The target was an acyl-CoA thioesterase from a Bacteroidales bacterium. Its binding site comprised several strands and their adjoining loops, which a 76-residue helical minibinder was modelled against.

Target sequence: MTNPKPHEFFHSIPIQIRFNDIDKLEHVNNSVYQQFYDLGKVDYFDLVLGEHMDWNVEGLVIASISIEFLISIQLHDKIEVRSKVYEIGNKSLKMKQEIFNLTTGTVASTSKSVMVNYSNSQMKTLPIPDKWRERISAYEKDLSF

Starting binder: MELSKDMTLDELERLFAEALRAGDDERAIEVIQFAADNFHSEEDKIDIRFHIAVARNRMPPERFGGVLERLEERLR

The predicted pose of the binder on its target:
């Protein structure tokens, strides 16, 4: 068995940096990076699953997230969030993301998260539906799940 | 219901949800502890740790925060 290599991102969205995102050192405040990553997650699953989640029935919930802050981002930088599902388990999946700074040509931040499929009404975790697994697999062309 | 090593994680999760609905926090913790003792795959650990978070959000932290914290540490 081999771990997946760092792979090509097929999904990205531009992020609009707001003045309120800037700290006193004129850099994007570390506290907002998760918000950028959340926007990437919403867009990714809206696009890839082709339907909206209803958490009363079932939906993906962030179980854990780690963020590395590599290079600071300035107000007028052009940035995008890149998102990729790199592992799908029975009831969970793992997503890696990065914030790429188009102005500087560098990766400003990386993130990994574990998401669990959960039903609020049943109060239980559920298997990732076959239809979601199939759509993610078709989208992530460089991986096998 | 008596906890058994023959139970699947899905069956234990059902008992956990029943305990939470009944307000039986000690039973819910007993079920999670039993799951943690008997299910050790990375996928199972992810599932169990998620349920610890569910318990933490529903239980009084003064009574159960310490036991839930120690249980999660075992699963990291």
């Amino acid at each position: 068995m081999t771990n997946p290599k760092p792979h090509e991102f097929f999904h990205s969205i531009p992020i609009q940096i707001r003045f309120n995102d800037i700290d006193k050192l004129e850099h994007v405040n570390n506290s907002v990076y998760q918000q950028f990553y959340d926007l990437g997650k919403v867009d990714y699953f809206d696009l890839v699953l082709g339907e909206h989640m209803d958490w009363n029935v079932e939906g993906l919930v962030i179980a854990s997230i780690s963020i590395e802050f590599l290079i600071s981002i300035q107000l007028h930088d052009k940035i995008e969030v890149r998102s990729k599902v790199y592992e799908i388990g029975n009831k969970s999946l793992k997503m890696k993301q990065e914030i790429f700074n188009l102005t500087t040509g560098t990766v400003a931040s990386t993130s990994k998260s574990v998401m669990v499929n959960y039903s609020n009404s049943q109060m239980k975790t559920l298997p990732i539906p076959d239809k979601w697994r199939e759509r993610i697999s078709a989208y992530e062309k460089d991986l096998s799940f | 219901m008596e906890l058994s090593k023959d139970m699947t994680l899905d069956e234990l999760e059902r008992l956990f949800a029943e305990a939470l609905r009944a307000g039986d926090d000690e039973r819910a913790i007993e079920v999670i502890q039993f799951a943690a003792d008997n299910f050790h795959s990375e996928e199972d650990k992810i599932d169990i740790r998620f349920h610890i978070a569910v318990a933490r959000n529903r239980m009084p932290p003064e009574r159960f925060g310490g036991v839930l914290e120690r249980l999660e540490e075992r699963l990291r």

At the start, binder helix 1 lay along target residues Q122 to T125 and reached K91. Helix 3 covered the strand surface around target V61, A63, V114, V116 and Y118 and met the G89–S92 turn. All structures and effects on binding were computed, reflecting how a structure prediction model judged the interface, and none was measured. Substitutions refer to the binder, and each mutant was compared with the baseline, the best design up to that point.

## Mutant 1: I46L, H51I

The I46L/H51I mutant was predicted to bind the target less well than the baseline. In helix 3, I46 had packed against target V114 and H51 against target T125. The mutant could not be placed reliably, and the loss could not be assigned to either substitution.

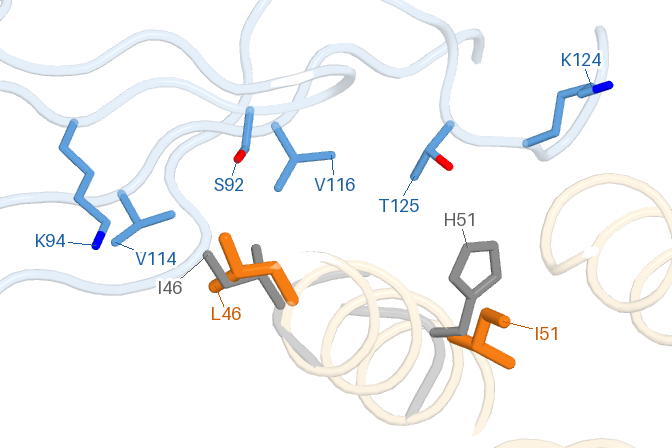
I46L and H51I, laid onto the earlier pose near target V114 and T125, with old side chains in gray, new ones in orange and target residues in blue. Here and below, any dashes link polar atoms that lie close in one sampled model; only those that persist from model to model count as bonds in the text.

## Mutant 2: E43A

Following E43A, the complex showed impaired predicted binding. E43, in helix 3, had hydrogen-bonded to the backbone of target N90, K91 and S92 and also to S92 itself. Alanine has no side-chain acceptor for these bonds, which probably explained why no dependable pose emerged.

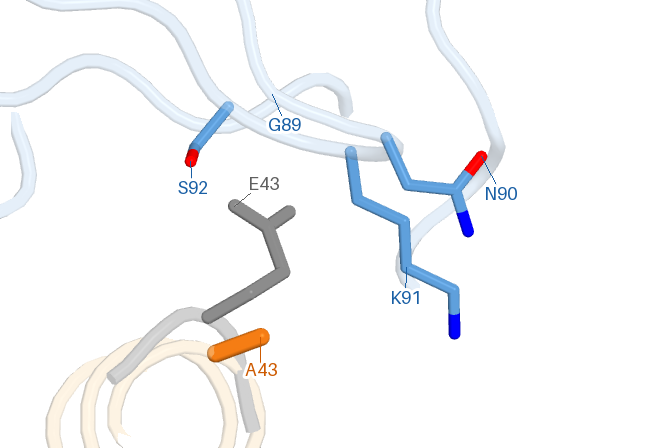
E43A beside target G89, N90, K91 and S92.

## Mutant 3: E43N

For E43N, the computed verdict was a loss. Asparagine only grazed target G89 and N90 and made none of the glutamate's hydrogen bonds. Polarity alone was apparently insufficient, as the shorter, neutral amide did not substitute for a carboxylate reaching into the turn.

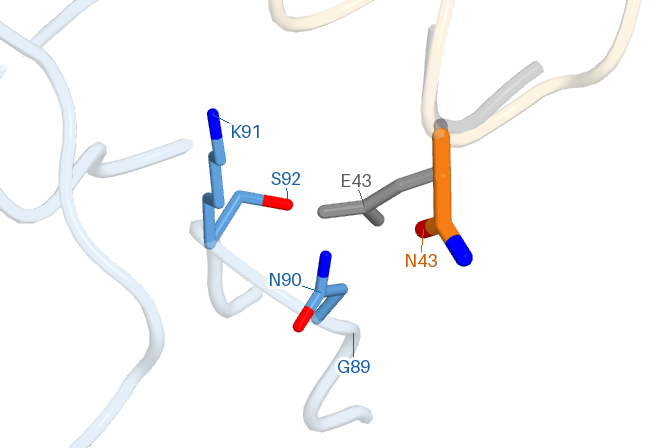
E43N at the target's G89–S92 turn.

## Mutant 4: I46T

No effect on affinity was expected from I46T. The smaller threonine brushed target V114 and V116, where isoleucine had packed on V114. Binder D10 switched its salt bridge from target K91 to K124, E13 lost its bond to the T125 backbone, and R14 and A17 gained packing on target K124 and M123, respectively. These shifts may have balanced out, and I46 was retained.

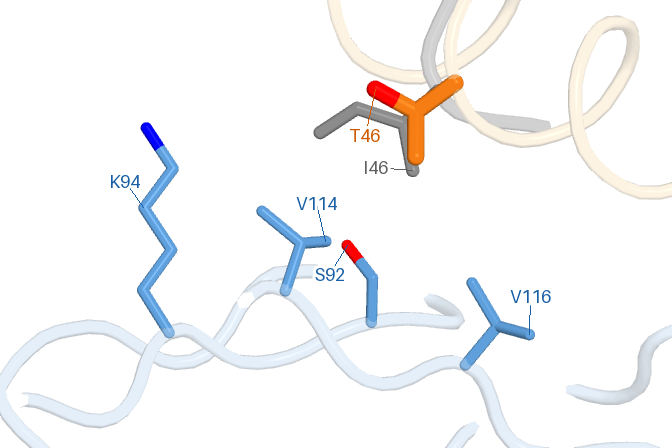
I46T near target V114 and V116.

## Mutant 5: K45R, R58H

The computational binding call for K45R with R58H was a gain. Both lay in helix 3: position 45 had no stable target contact in either form, and H58 packed on target M123 as arginine had. Elsewhere, binder R21 gained a hydrogen bond to the target S121 backbone and E42 a salt bridge with target K94, while E13 lost its bond to the T125 backbone. The new contacts may have contributed, but neither substitution could be credited alone. This mutant became the baseline.

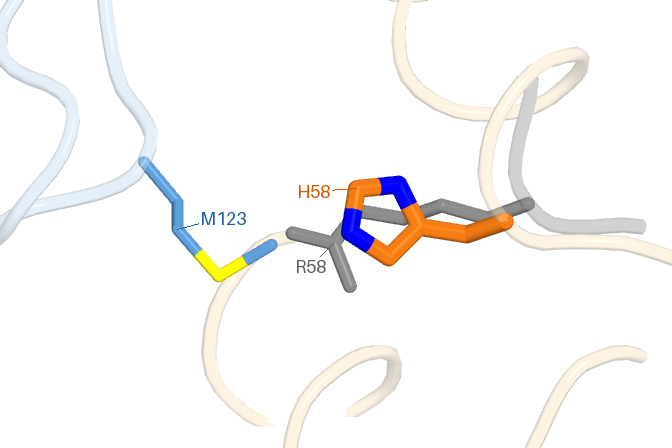
R58H beside target M123.

## Mutant 6: E43L

E43L was modelled as a far worse binder than the baseline. The glutamate's hydrogen bonds to target N90, K91 and S92 gave way to an uncertain pose. Leucine offers comparable bulk but no acceptor, suggesting that filling the space beside the turn was not enough.

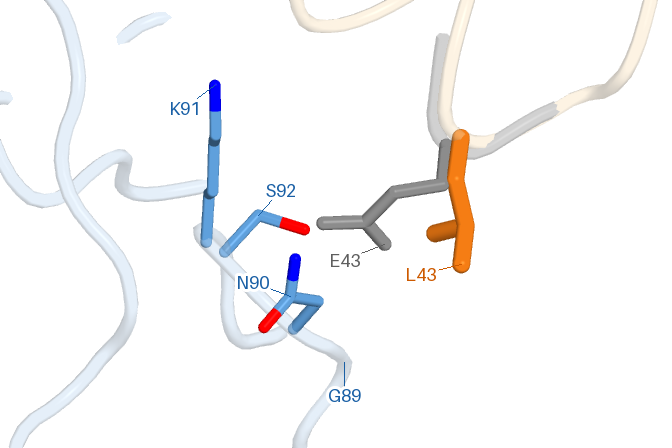
E43L, laid onto the earlier pose beside target G89 to S92.

## Mutant 7: R14T

After R14T, predicted binding improved. In helix 1, arginine had packed against target K124, whereas threonine hydrogen-bonded to it. Binder H51 also gained packing on K124 and a bond to the target T125 backbone. A small hydroxyl group is a plausible partner for lysine, although the gain may have come partly from the neighboring adjustments. R14T was carried forward.

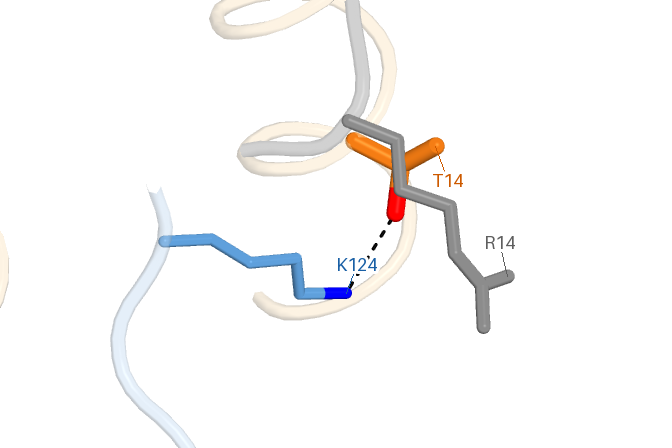
R14T next to target K124.

## Mutant 8: L20D, R21M, E42Q

The computed verdict on L20D, R21M and E42Q together was a large loss. L20 and R21 had packed on target M123, R21 had bonded to the S121 backbone, and E42 had paired with target K94. The mutant had no reliable pose. It placed a charge beside a methionine and removed both a hydrogen-bond donor and a salt-bridging charge, any of which could have mattered.

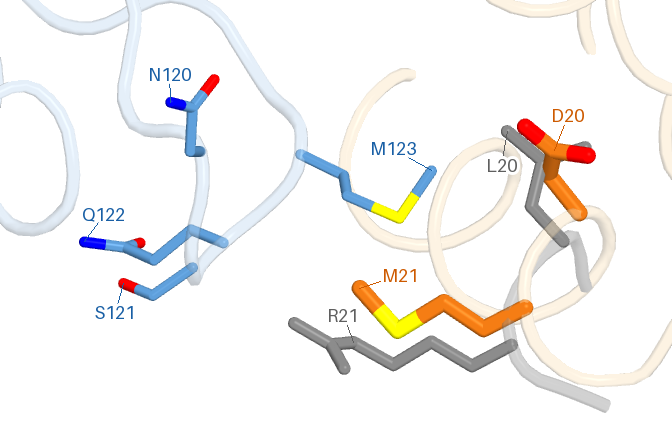
R21M and L20D near target N120, S121, Q122 and M123.

## Mutant 9: T14D, R21Q, F50A

The expected effect of T14D, R21Q and F50A on affinity was strongly detrimental. D14 formed a salt bridge with target K124, but Q21 kept only its packing on M123. F50, in helix 3, had covered target V61, A63, V116 and Y118, of which alanine reached only V116. Binder E43 also lost its bond to the S92 backbone. Uncovering the hydrophobic patch was a likely cause, though F50A was not tested alone.

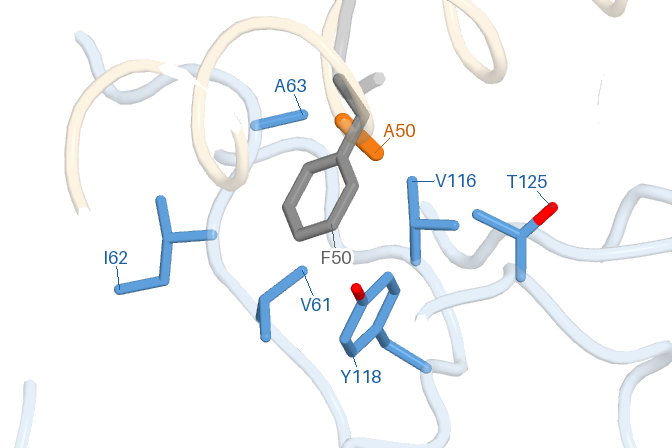
F50A over target V61, A63, V116 and Y118.

## Mutant 10: D47L

For D47L, the predicted change in binding was a gain. In helix 3, aspartate had formed a salt bridge with target K91 and a hydrogen bond with T125. Leucine instead packed on K91, V116 and T125. Binder D10 picked up a salt bridge with K91 and E13 regained the T125 backbone, while H51 lost its recently acquired contacts. Position 47 thus appeared better suited to nonpolar packing, with helix 1 supplying the polar partners. D47L joined the baseline.

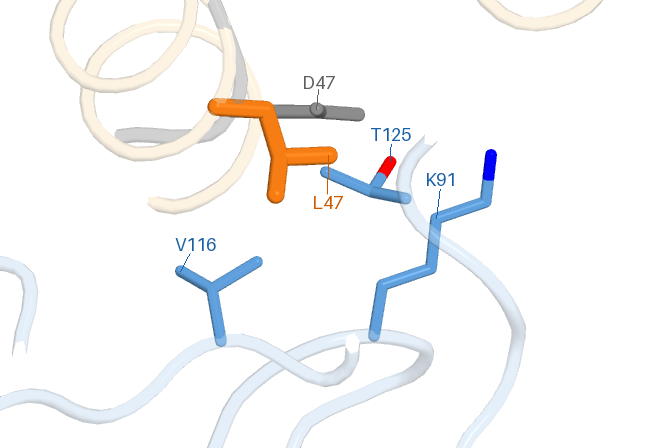
D47L among target K91, V116 and T125.

## Mutant 11: D10L, E13R, R21A

Against the target, the D10L/E13R/R21A mutant was predicted to be a much poorer binder than the baseline. D10 had formed salt bridges with target K91 and K124, E13 had engaged K91 and T125, and R21 had bonded to the S121 and Q122 backbone. No trustworthy pose remained. Removing both acids and adding a positive charge near the lysines probably contributed, as may the loss of R21.

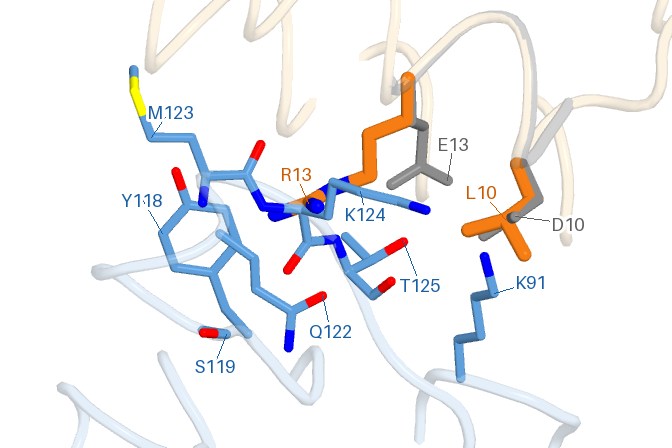
E13R and D10L, laid onto the earlier pose near target K91, K124 and T125.

## Mutant 12: E43T, I46W

With E43T and I46W, the modelled complex showed severely impaired binding. T43 made no lasting target contact, and W46 left target V114 to graze A63 and S64. Binder R21 lost its bond to target S121 and E42 its salt bridge with K94. The result matched the earlier losses at position 43, so the cost of tryptophan itself was unclear.

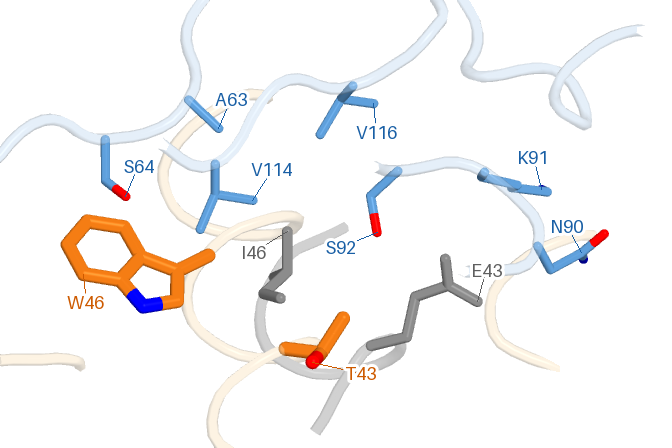
E43T and I46W near target N90 to S92, A63, S64 and V114.

## Mutant 13: E13K, E43N, H51F

E13K, E43N and H51F together drew a computed verdict of a large loss. The mutant lacked the glutamates that had bound target K91, T125 and the turn, and its position could not be established. E43N had already been unfavorable alone, and K13 may have added repulsion from target K91. H51 had made only marginal contact with target M123 to T125, and the role of phenylalanine was unresolved.

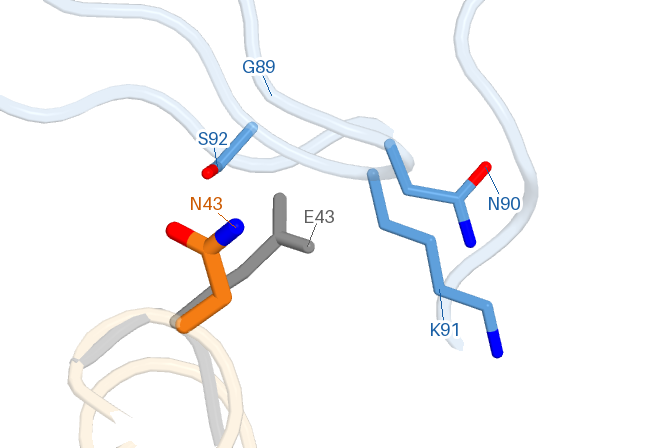
E43N, laid onto the earlier pose at target G89 to S92.

## Mutant 14: T14R, E43R, I46S

T14R, E43R and I46S were expected to be highly detrimental to affinity. The binder adopted a different pose, in which R43 formed a salt bridge with target E51, S46 brushed target G50 and E51, and R14 had no consistent partner. Charge reversal at position 43 probably helped displace the binder from the turn, and the new ion pair did not compensate.

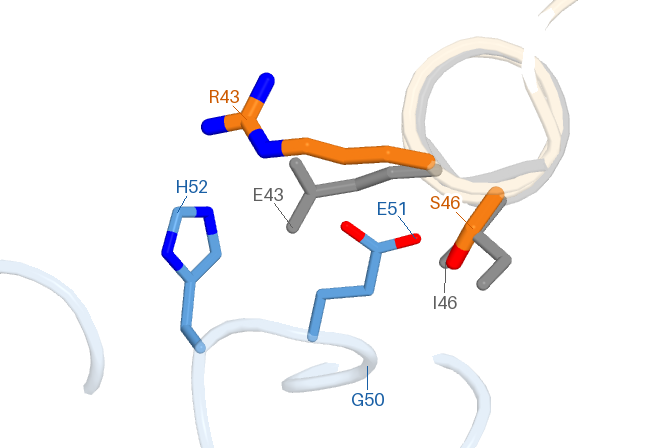
E43R and I46S near target G50, E51 and H52, with the old binder laid onto the new pose.

## Mutant 15: H51T, H58Y, M59L

The computational call for H51T, H58Y and M59L was a gain in binding. T51 gave up histidine's marginal contacts, Y58 still packed on target M123, and loop residue 59 had no stable target contact before or after. Binder D10 gained a backbone hydrogen bond to target K124, and E13 gained packing on T125. The larger ring may have suited the methionine, but the contacts did not single out a cause. All three substitutions were kept.

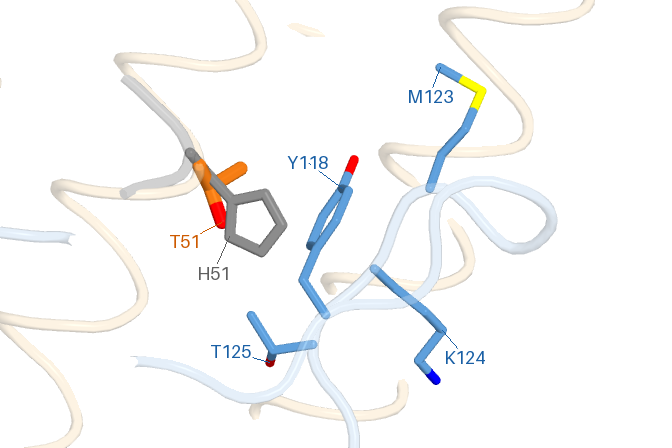
H51T near target Y118, M123, K124 and T125.

## Mutant 16: E13L, R21K, E43V

The E13L/R21K/E43V mutant was predicted to bind far less well than the baseline and gave no credible pose. Nonpolar side chains could not reproduce the bonds from E13 to target K91 and T125 or from E43 to the turn. Lysine preserved the charge of R21, but whether it could maintain the bonds to target S121 and Q122 was unknown.

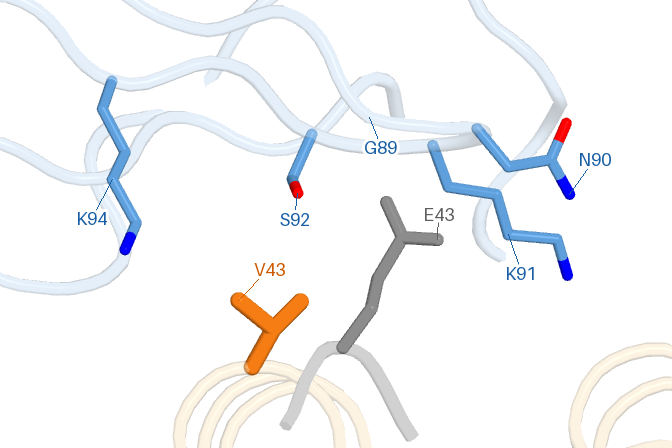
E43V near target G89 to S92 and K94.

## Mutant 17: E13I, E42D, E43A

Following E13I, E42D and E43A, predicted binding fell sharply, and the binder could not be placed with confidence. The carboxylates at positions 13 and 43 were again absent, which offered the simplest explanation. E42 had paired with target K94 while lying near the like-charged E87, and the effect of shortening it could not be separated.

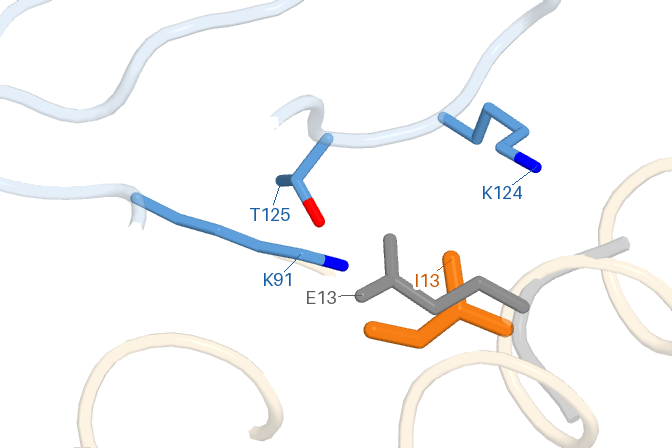
E13I beside target K91, K124 and T125.

## Mutant 18: T14R

The computed verdict on T14R was neutral. Arginine packed on target K124 in place of threonine's hydrogen bond, and binder D10 lost its backbone bond to that lysine. The earlier advantage of threonine therefore seemed to depend on the surrounding residues, and the contacts did not explain the difference. The baseline kept T14.

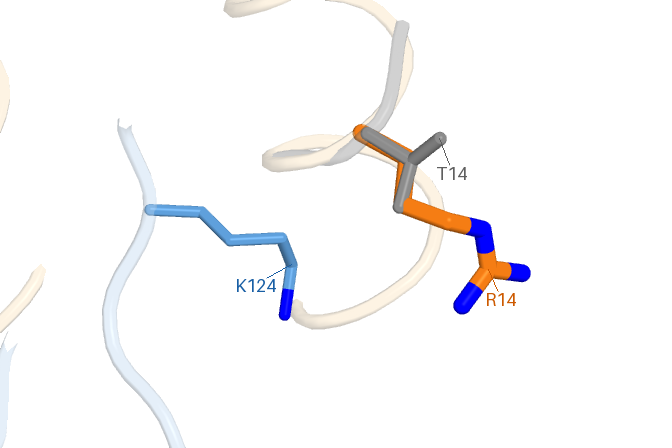
T14R beside target K124.

## Final design and target preferences

The best design was mutant 15, which carried R14T, K45R, D47L, H51T, R58Y and M59L. It had a confidently modelled interface and was predicted to bind far better than the starting binder.

Final binder: MELSKDMTLDELETLFAEALRAGDDERAIEVIQFAADNFHSEEDRILIRFTIAVARNYLPPERFGGVLERLEERLR

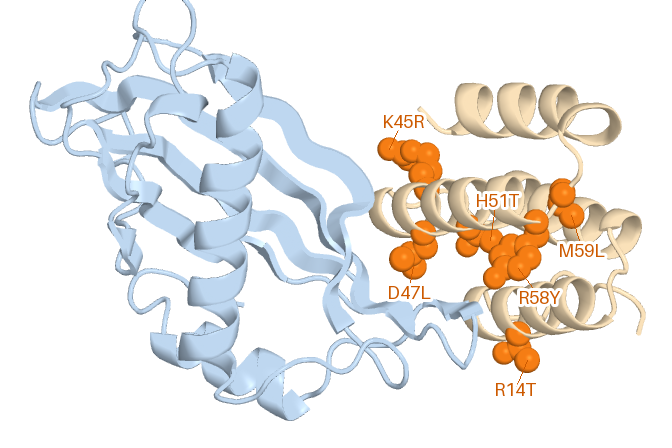
The final complex, with the target in pale blue, the binder in pale orange and side chains that differ from the start as orange spheres.

The predictions most clearly favored glutamate at binder position 43, hydrogen-bonded to the target's N90–S92 turn. Every replacement tested alone was unfavorable. They also favored leucine over aspartate at 47, alongside F50, I46 and V54 on the nonpolar strand surface formed by target V61, A63, V114, V116 and Y118. Position 46 tolerated threonine, and 14 accepted threonine or arginine in the final background.

Evidence from combined substitutions supported keeping the aromatic ring at 50, acidic residues at 10 and 13 facing target K91 and K124, and E42 opposite K94. It also supported R21 as a donor to the target S121–Q122 backbone, with L20 and Y58 packing on M123. Overall, the predictions favored a hydrophobic center bordered by well-placed carboxylates, and disfavored designs that replaced E43, put positive or nonpolar residues at 13, or uncovered the hydrophobic patch.